Student: We have an antibody Fv and its target, the Clp protease adaptor ClpS from an unclassified Bradyrhizobium.

Target: MLEVLVFNDDVTPMDFVVNVLERVFGKSRDEAIKIMLEAHHDGQASCGVYAETHARDLASRAKVCAEQAGHPLKFSVAKATPSG

Starting design: VH: DVQLQESGPSLVKPSQTLSLTCSVTGDSITSGSWSWIRKFPGNRLEYMGYVSYDGLIAYNPSLKSRISITRDTSKNQYYLDLNSVTTEDTATYYCANKNGAYWGQGTLVTVSA VL: DIVLTQSPATLSVTPGNSVSLSCRASQSVDDELHWYQQKSHESPRLLIKYADELQSGIPSRFRGRGRGTRFRLSINSVETEDFGMYFCQQDDLIPYTFGGGTKLEIK

The predicted pose of the binder on its target:
């Protein structure tokens, strides 16, 4: 399982971040706003945890959406670590 | 077993459109993402672009004004159109799935007057 | 664009010996670096995904390692079927790019 992370930057519009989270990750608008605000506040936020192939596909699609819109918004994958 | 095969003309005149077809068998084109890659003389590979299963398209920016990648799900085919070709577009053209596991055999396209 | 620099350009080896091929990225690509083999008159063959994931059907003598900007492909005990071109490829940032290749040839 991999976690997909989104990172804050000072350029990407907040509504673009929300739209990507809805469109690519299938988040509800309320969930997408929460994730966007968390990234803004903490520097990064989890978009979710997925099977490896799916996580890499989602991260790839999100990166392409941002690149094509001309935004520096970044996504990455990391090993999912259960926190106790 | 997934197989890809390129087809199209082997010779195109400058200023014309290079049009290629990739026929996919062994899987539905709508369940995968599909790329075009070309190899120039001298062993230089260039990633041209892809179309994803959900219709997202990504092009190499150096080709963005000239390239079109489309698909026809009823024929299980996807296509490359490259407009306004020059001799610099002479290359072997490959279709491949996006993750790189399956490739066509390649087709040499020469652009010459 | 992310430039992938492969070295050496040509590597001559006697079958049975081991080799290591280098790929350096102009900026970090994390683990989004993949290795292909291409023999004369054949299509590229995927060997390694995500720096170190050996693909199905690829002999265990192939091994990848690296992260960030420096990556290596190792071939333990080179066999005659291994001669050909090797390319690294990144899909971290559009345009996706390939390295210039390393030619592995018989000494």
């Amino acid at each position: 399982m991999l976690e997909v992370l989104v990172f804050n930057d000072d350029v990407t519009p907040m509504d673009f971040v929300v739209n990507v989270l809805e469109r690519v990750f299938g988040k509800s608008r309320d969930e997408a706003i929460k994730i966007m605000l968390e990234a803004h506040h903490d520097g990064q936020a989890s978009c979710g945890v997925y099977a490896e192939t799916h996580a890499r596909d989602l991260a790839s699609r999100a990166k392409v959406c941002a690149e094509q819109a001309g935004h520096p918004l970044k996504f990455s994958v990391a090993k999912a670590t259960p926190s106790g | 077993d997934v197989q890809l095969q390129e087809s199209g003309p082997s010779l195109v005149k400058p200023s014309q459109t290079l049009s290629l077809t990739c026929s996919v068998t062994g899987d539905s084109i709508t369940s995968g993402s599909w790329s075009w890659i070309r190899k120039f003389p001298g062993n230089r590979l260039e990633y041209m672009g892809y179309v994803s299963y959900d219709g997202l398209i990504a092009y190499n920016p150096s080709l963005k004004s000239r390239i079109s990648i489309t698909r026809d799900t009823s024929k299980n085919q996807y296509y490359l159109d490259l407009n306004s070709v020059t001799t610099e577009d002479t290359a072997t053209y490959y279709c491949a799935n996006k993750n790189g596991a399956y490739w066509g055999q390649g087709t040499l396209v020469t652009v010459s007057a | 664009d992310i430039v992938l620099t492969q070295s050496p350009a040509t590597l001559s080896v006697t079958p049975g010996n081991s080799v290591s091929l280098s790929c350096r990225a102009s900026q970090s690509v994390d683990d989004e670096l993949h290795w292909y083999q291409q023999k004369s008159h054949e299509s590229p063959r995927l060997l390694i995904k995500y720096a170190d994931e050996l693909q199905s059907g690829i002999p265990s003598r192939f091994r990848g390692r690296g992260r960030g900007t420096r990556f290596r492909l190792s071939i333990n005990s080179v066999e005659t079927e291994d001669f050909g071109m090797y390319f690294c490829q990144q899909d971290d940032l559009i345009p996706y790019t390939f390295g210039g290749g390393t030619k592995l040839e018989i000494k």

How does the design sit?

Tutor: Along a helical stretch of the target. In the heavy chain (HC), Tyr53, Asp54, Leu56 and Ile57 of CDR-H2 cover target Asp57, Arg61, Val64 and Gln68. In the light chain (LC), Asp31, Glu32 and Tyr50 surround target Arg56, while Asp92, Leu93 and Ile94 of CDR-L3 meet target Lys63 and Glu67. Numbering is sequential along each chain. Every structure here, and every gain, loss or tie, is computed rather than measured.

Student: Each round is compared with the incumbent, the best design so far. Is it correct to say that LC Y96S is predicted to outperform the starting design?

Tutor: Incorrect; it underperforms badly. LC Tyr96 only grazes target Ser60 and Val64, yet serine leaves no reliable binding mode. The ring may support the surrounding loops.

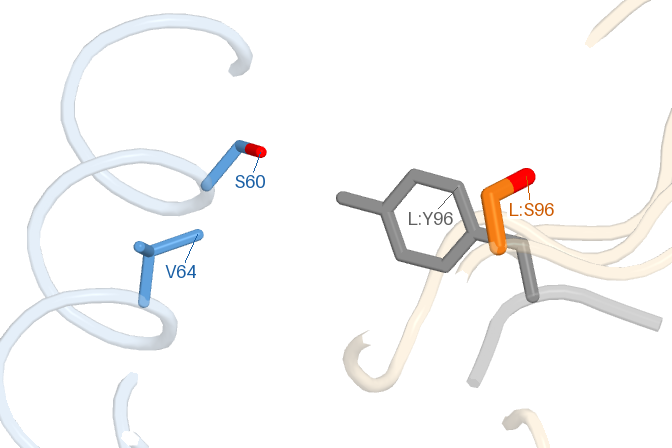
LC Y96S near target Ser60 and Val64, with the old side chain gray, the new one orange and target residues blue. Only one of the repeated predictions is pictured each time, with dashes for its possible hydrogen bonds; some don't hold up in repeat predictions, and the text doesn't count them.

Student: How does HC L56E with LC I94Y affect the computed favourability of binding?

Tutor: It drops steeply, and the placement becomes uncertain. HC Leu56 rested against target Arg61 and Val64, and LC Ile94 against target Glu67. A charge beside valine or an oversized ring could be responsible.

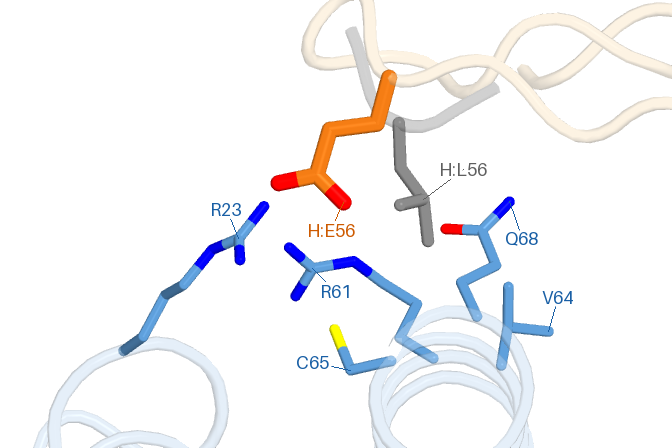
HC L56E, overlaid on the earlier pose, near target Arg61, Val64 and Cys65.

Student: True or false: HC Y50T/I57L with LC E53T would beat the incumbent in predicted binding.

Tutor: False, it would underperform. HC Leu57 keeps the backbone hydrogen bond to target Gln68, and HC Ala58 gains contact with target Val64. However, HC Tyr50's light touch on that valine goes, and LC Thr53 finds no partner. The substitutions cannot be judged separately.

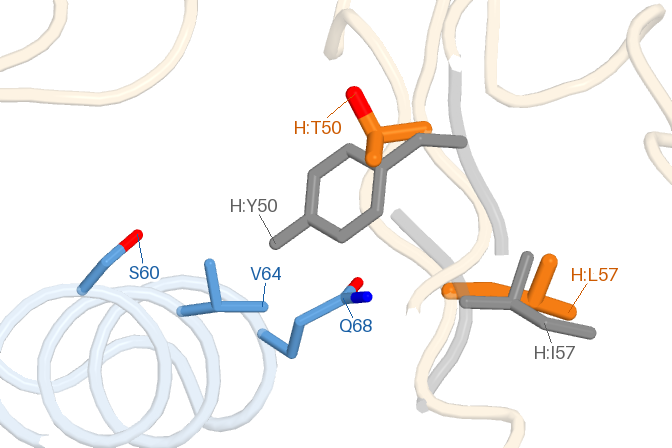
HC Y50T/I57L near target Ser60, Val64 and Gln68.

Student: Is HC I57L with LC D30E/E53Q expected to outperform the incumbent?

Tutor: Yes, and all three carry forward. LC Glu53 sat near the like-charged target Glu52, and glutamine turns that apparent repulsion into a hydrogen bond. LC Glu30 just reaches target Ser76, and HC Leu57 preserves the backbone bond. Glutamine is the likeliest contributor, though it is not isolated.

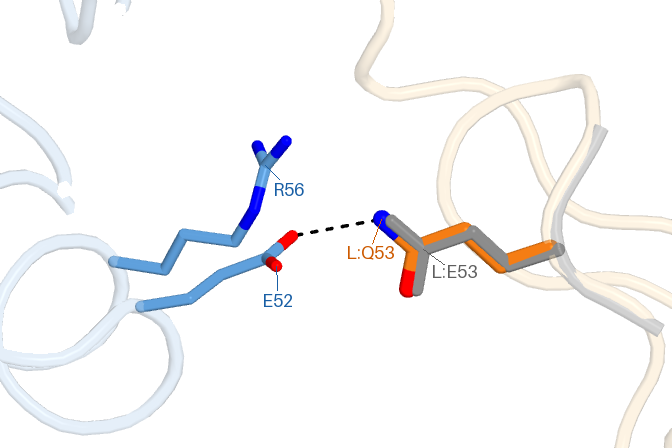
LC E53Q beside target Glu52 and Arg56.

Student: What does LC L93S do to predicted favourability?

Tutor: It goes up, so serine stays. In the incumbent, LC Leu93 only brushes target Glu67, and serine does the same. Contacts don't explain the gain, though a small polar group may suit these charged surroundings.

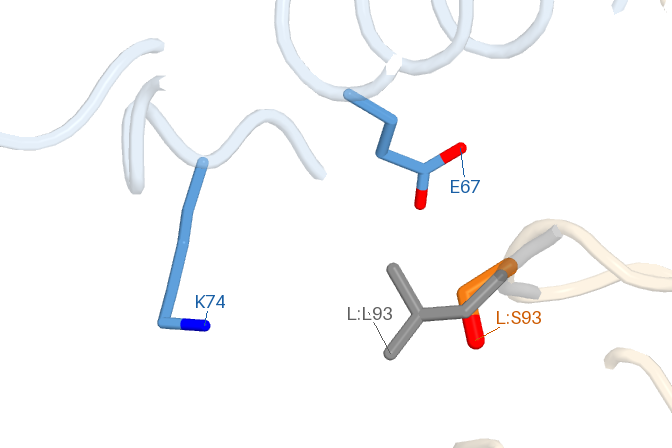
LC L93S near target Glu67 and Lys74.

Student: True or false: HC D54G/L56F/L57R would bind better in the model.

Tutor: False, it would do far worse. HC Gly54 forfeits the salt bridge to target Arg61. HC Phe56 still covers target Val64 and Cys65 but loses Arg61, and HC Arg57 loses the backbone bond to target Gln68. Any of these losses could matter.

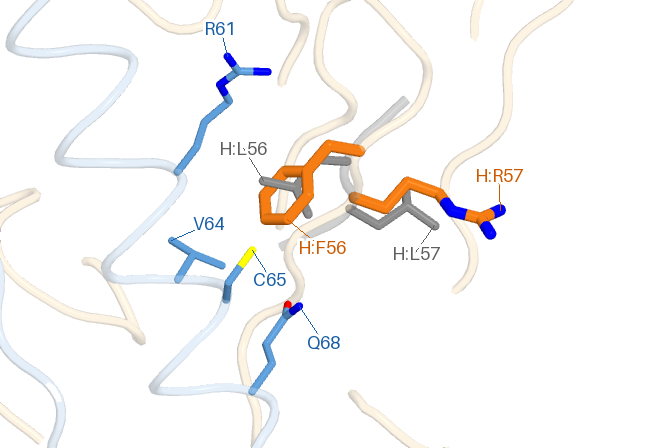
HC L56F/L57R near target Arg61, Val64, Cys65 and Gln68.

Student: Is it correct that HC L57D with LC D92G/Y96F is predicted to outperform the incumbent?

Tutor: Incorrect; it underperforms. HC Asp57 keeps the backbone bond, but LC Gly92 gives up the salt bridge to target Lys63. LC Phe96, lacking a hydroxyl, trades a hydrogen bond to target Ser60 for contact with Val64. HC Leu56 also shifts from target Arg61 and Val64 to Arg23, suggesting a disturbed fit.

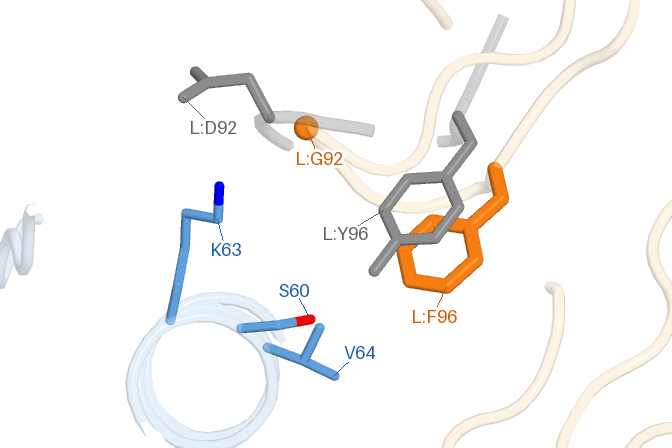
LC D92G/Y96F near target Ser60, Lys63 and Val64.

Student: How does LC D91T affect computed favourability?

Tutor: It is essentially unaffected, and the incumbent stands. LC Asp91 has no lasting target contact and threonine merely skims target Lys63, so little is lost or gained.

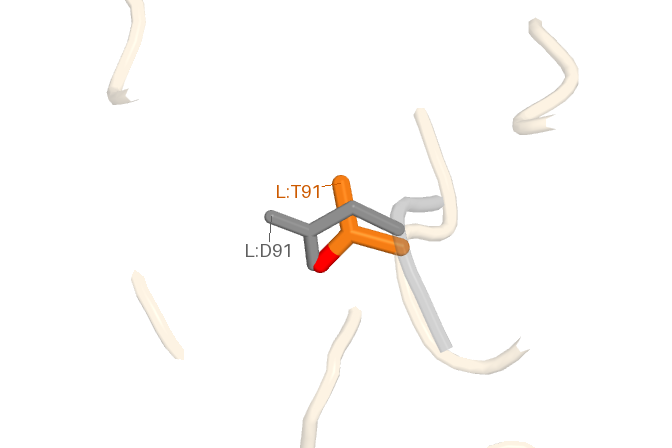
LC D91T, with no target residue close enough to be drawn.

Student: True or false: HC L56I/A58H with LC I94E would improve predicted binding.

Tutor: False, it would fall far behind, without a dependable pose. All three original residues touch target Val64. Altered branching or a bulky histidine could spoil that fit, and LC Glu94 would bring a like charge toward target Glu67.

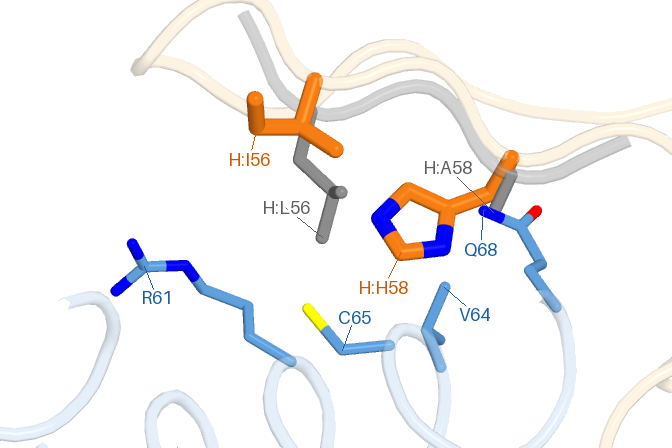
HC L56I/A58H, overlaid on the earlier pose, near target Arg61, Val64, Cys65 and Gln68.

Student: Is LC D31W/Y50F expected to outperform the incumbent?

Tutor: No, it underperforms heavily, and no convincing complex emerges. LC Asp31 formed a salt bridge with target Arg56, while LC Tyr50 lay against it. Tryptophan cannot supply that charge, though the missing tyrosine hydroxyl may also count.

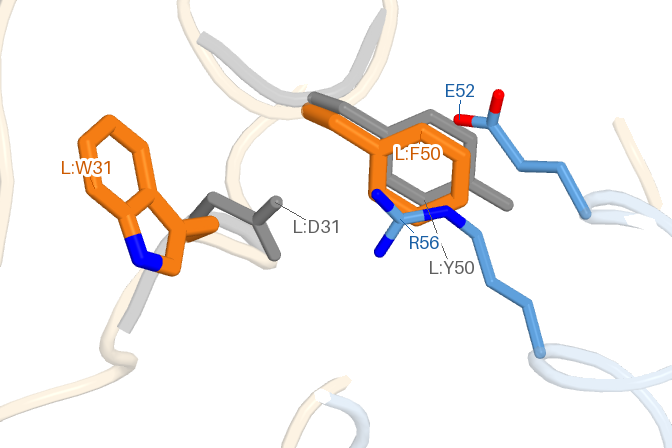
LC D31W/Y50F near target Glu52 and Arg56.

Student: How does HC N99D with LC I94L affect modelled favourability?

Tutor: It rises, and both are kept. LC Ile94 touched target Val64 and made a backbone bond to Glu67. Leucine retains these and also nestles against target Glu67 and Gln68, while HC Tyr50 settles onto Val64. Leucine's shape plausibly fits better, but HC Asp99 could help indirectly, despite having no stable target contact.

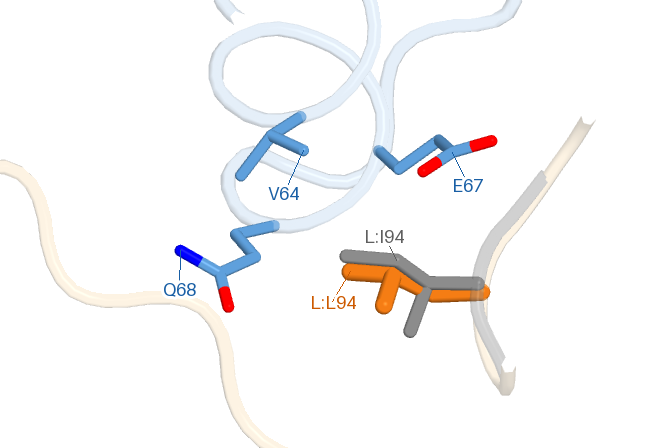
LC I94L near target Val64, Glu67 and Gln68.

Student: True or false: HC Y50R would come out ahead in predicted binding.

Tutor: False, it would trail. Arginine only skims target Ser60 and Val64, where tyrosine sat snugly on the valine. HC Lys98 exchanges its hydrogen bond to target Ser60 for a salt bridge with target Asp57, which apparently fails to compensate.

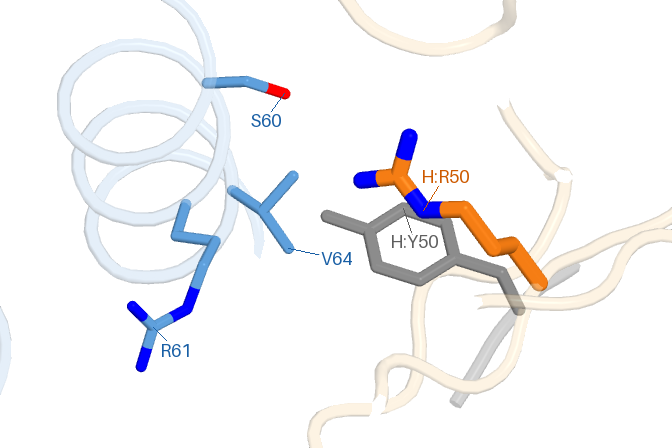
HC Y50R near target Ser60, Arg61 and Val64.

Student: Is it correct that HC Y50M is predicted to outperform the incumbent?

Tutor: Incorrect; it underperforms by a wide margin. Methionine hardly reaches target Val64, HC Ala58 loses that valine, and HC Tyr59 and LC Leu94 lose target Gln68. Since arginine also falls short, the rigid ring seems to matter beyond hydrophobicity.

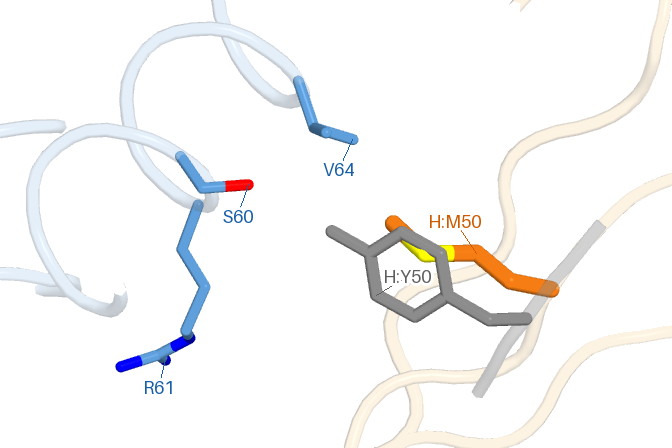
HC Y50M near target Ser60, Arg61 and Val64.

Student: What happens to computed favourability with HC K98N?

Tutor: It falls sharply. This CDR-H3 lysine hydrogen-bonds to target Ser60, which asparagine is probably too short to reach. HC Tyr59 and LC Leu94 again lose target Gln68, so the effect spreads.

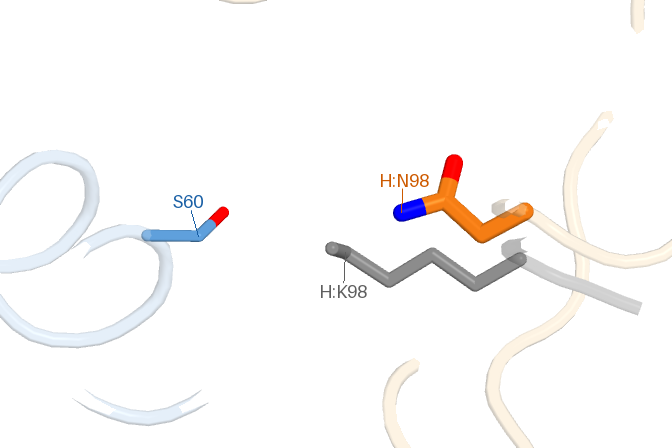
HC K98N near target Ser60.

Student: True or false: LC Y50R would outperform the incumbent in the model.

Tutor: False, it would do much worse. Arginine gains a salt bridge to target Glu52 but, lying against target Arg56 as tyrosine did, puts like charges together. HC Tyr50, Leu56 and Ala58 all lose target Val64, perhaps because repulsion shifts the binder.

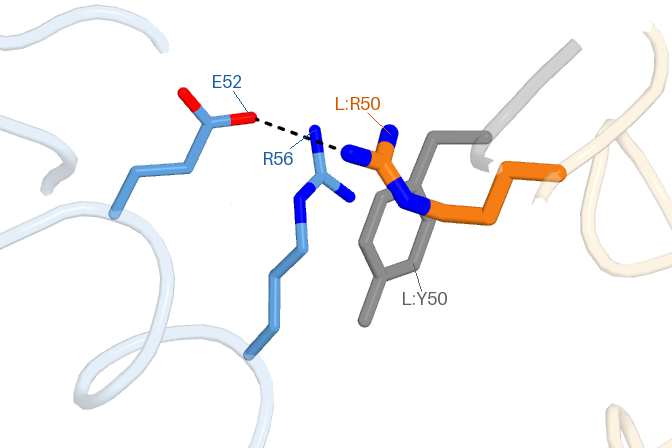
LC Y50R beside target Glu52 and Arg56.

Student: Is LC Y50F/L94Y expected to outperform the incumbent?

Tutor: No, it lags far behind. LC Phe50 still lies against target Arg56, but LC Tyr94 loses target Val64, Gln68 and the backbone bond to Glu67. HC Tyr59 loses Gln68 too, although LC Tyr96 gains a hydrogen bond to target Ser60. Crowding at position 94 is my unconfirmed reading.

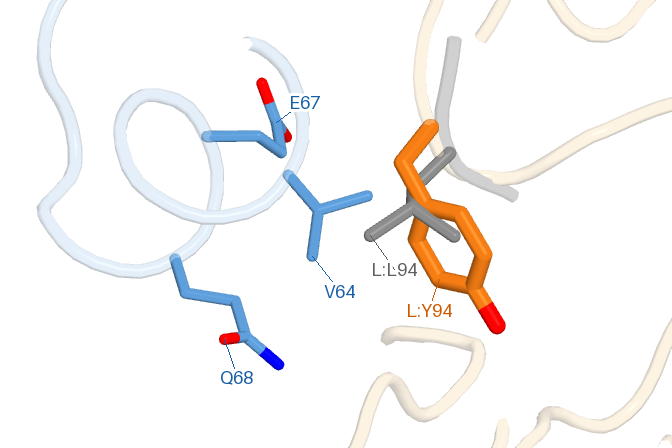
LC L94Y near target Val64, Glu67 and Gln68.

Student: How does HC Y53H affect predicted favourability?

Tutor: It goes up, and histidine is adopted. It keeps tyrosine's hydrogen bonds to target Asp57 and Arg61 while shedding the packing against them. A compact polar ring may suit that charged pair better.

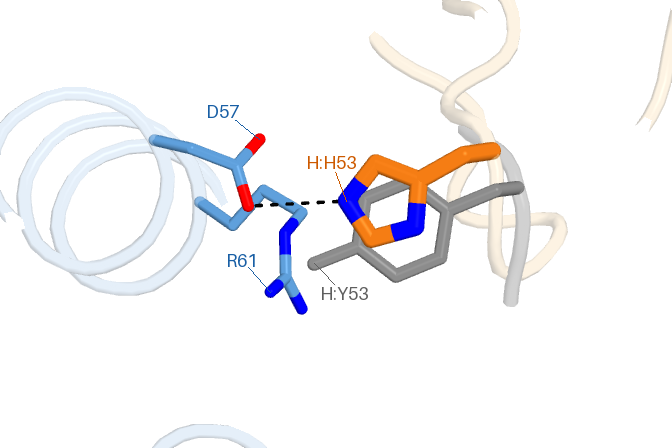
HC Y53H beside target Asp57 and Arg61.

Student: True or false: HC Y50S with LC Y50E/L94K would beat the incumbent in predicted binding.

Tutor: False, it would fare far worse, with no trustworthy placement. Both tyrosine rings go, and a charge replaces LC Leu94 beside target Val64. Glutamate near target Arg56 and lysine near target Glu67 look complementary, but the combination apparently cannot replace that packing.

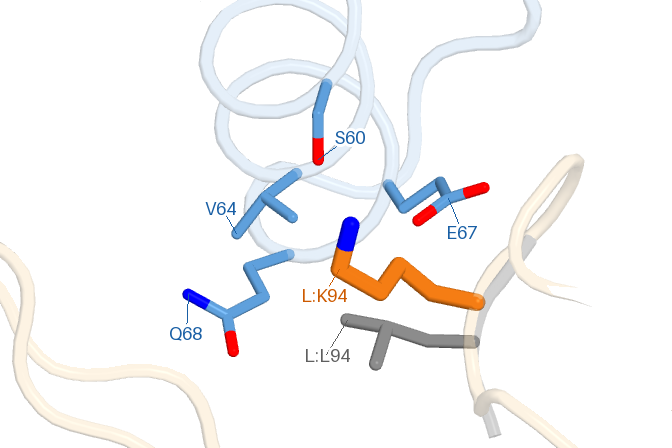
LC L94K, overlaid on the earlier pose, near target Ser60, Val64, Glu67 and Gln68.

Student: Which design is best overall?

Tutor: The one carrying HC Y53H/I57L/N99D and LC D30E/E53Q/L93S/I94L. It is predicted to bind far better than the start, with a confidently modelled interface.

Final design: VH: DVQLQESGPSLVKPSQTLSLTCSVTGDSITSGSWSWIRKFPGNRLEYMGYVSHDGLLAYNPSLKSRISITRDTSKNQYYLDLNSVTTEDTATYYCANKDGAYWGQGTLVTVSA VL: DIVLTQSPATLSVTPGNSVSLSCRASQSVEDELHWYQQKSHESPRLLIKYADQLQSGIPSRFRGRGRGTRFRLSINSVETEDFGMYFCQQDDSLPYTFGGGTKLEIK

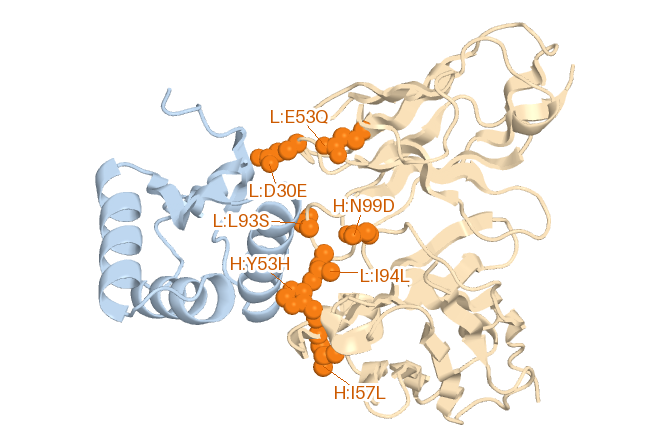
The final complex, with the target pale blue, the binder pale orange and side chains that differ from the start as orange spheres.

Student: What does this target want from a binder?

Tutor: The predictions favor a close nonpolar fit around target Val64, from HC Leu56, HC Ala58 and LC Leu94, supported by HC Tyr50 and LC Tyr96. Backbone bonds run from HC Leu57 and Tyr59 to target Gln68, and from LC Leu94 to target Glu67.

Around that core, they favor acids facing the target's basic residues: LC Asp31 and Glu32 at Arg56, HC Asp54 at Arg61, and LC Glu32 and Asp92 at Lys63. They also favor LC Tyr50's ring against target Arg56, HC Lys98's long side chain near target Ser60, a small polar LC Ser93, and hydrogen-bonding partners in HC His53 for target Asp57 and Arg61 and LC Gln53 for target Glu52.

They argue against like charges beside target Arg56 or Glu52 and against removing the supporting rings. Charge or extra bulk at HC 56 and LC 94 also looks unfavourable, though that evidence comes only from combined substitutions.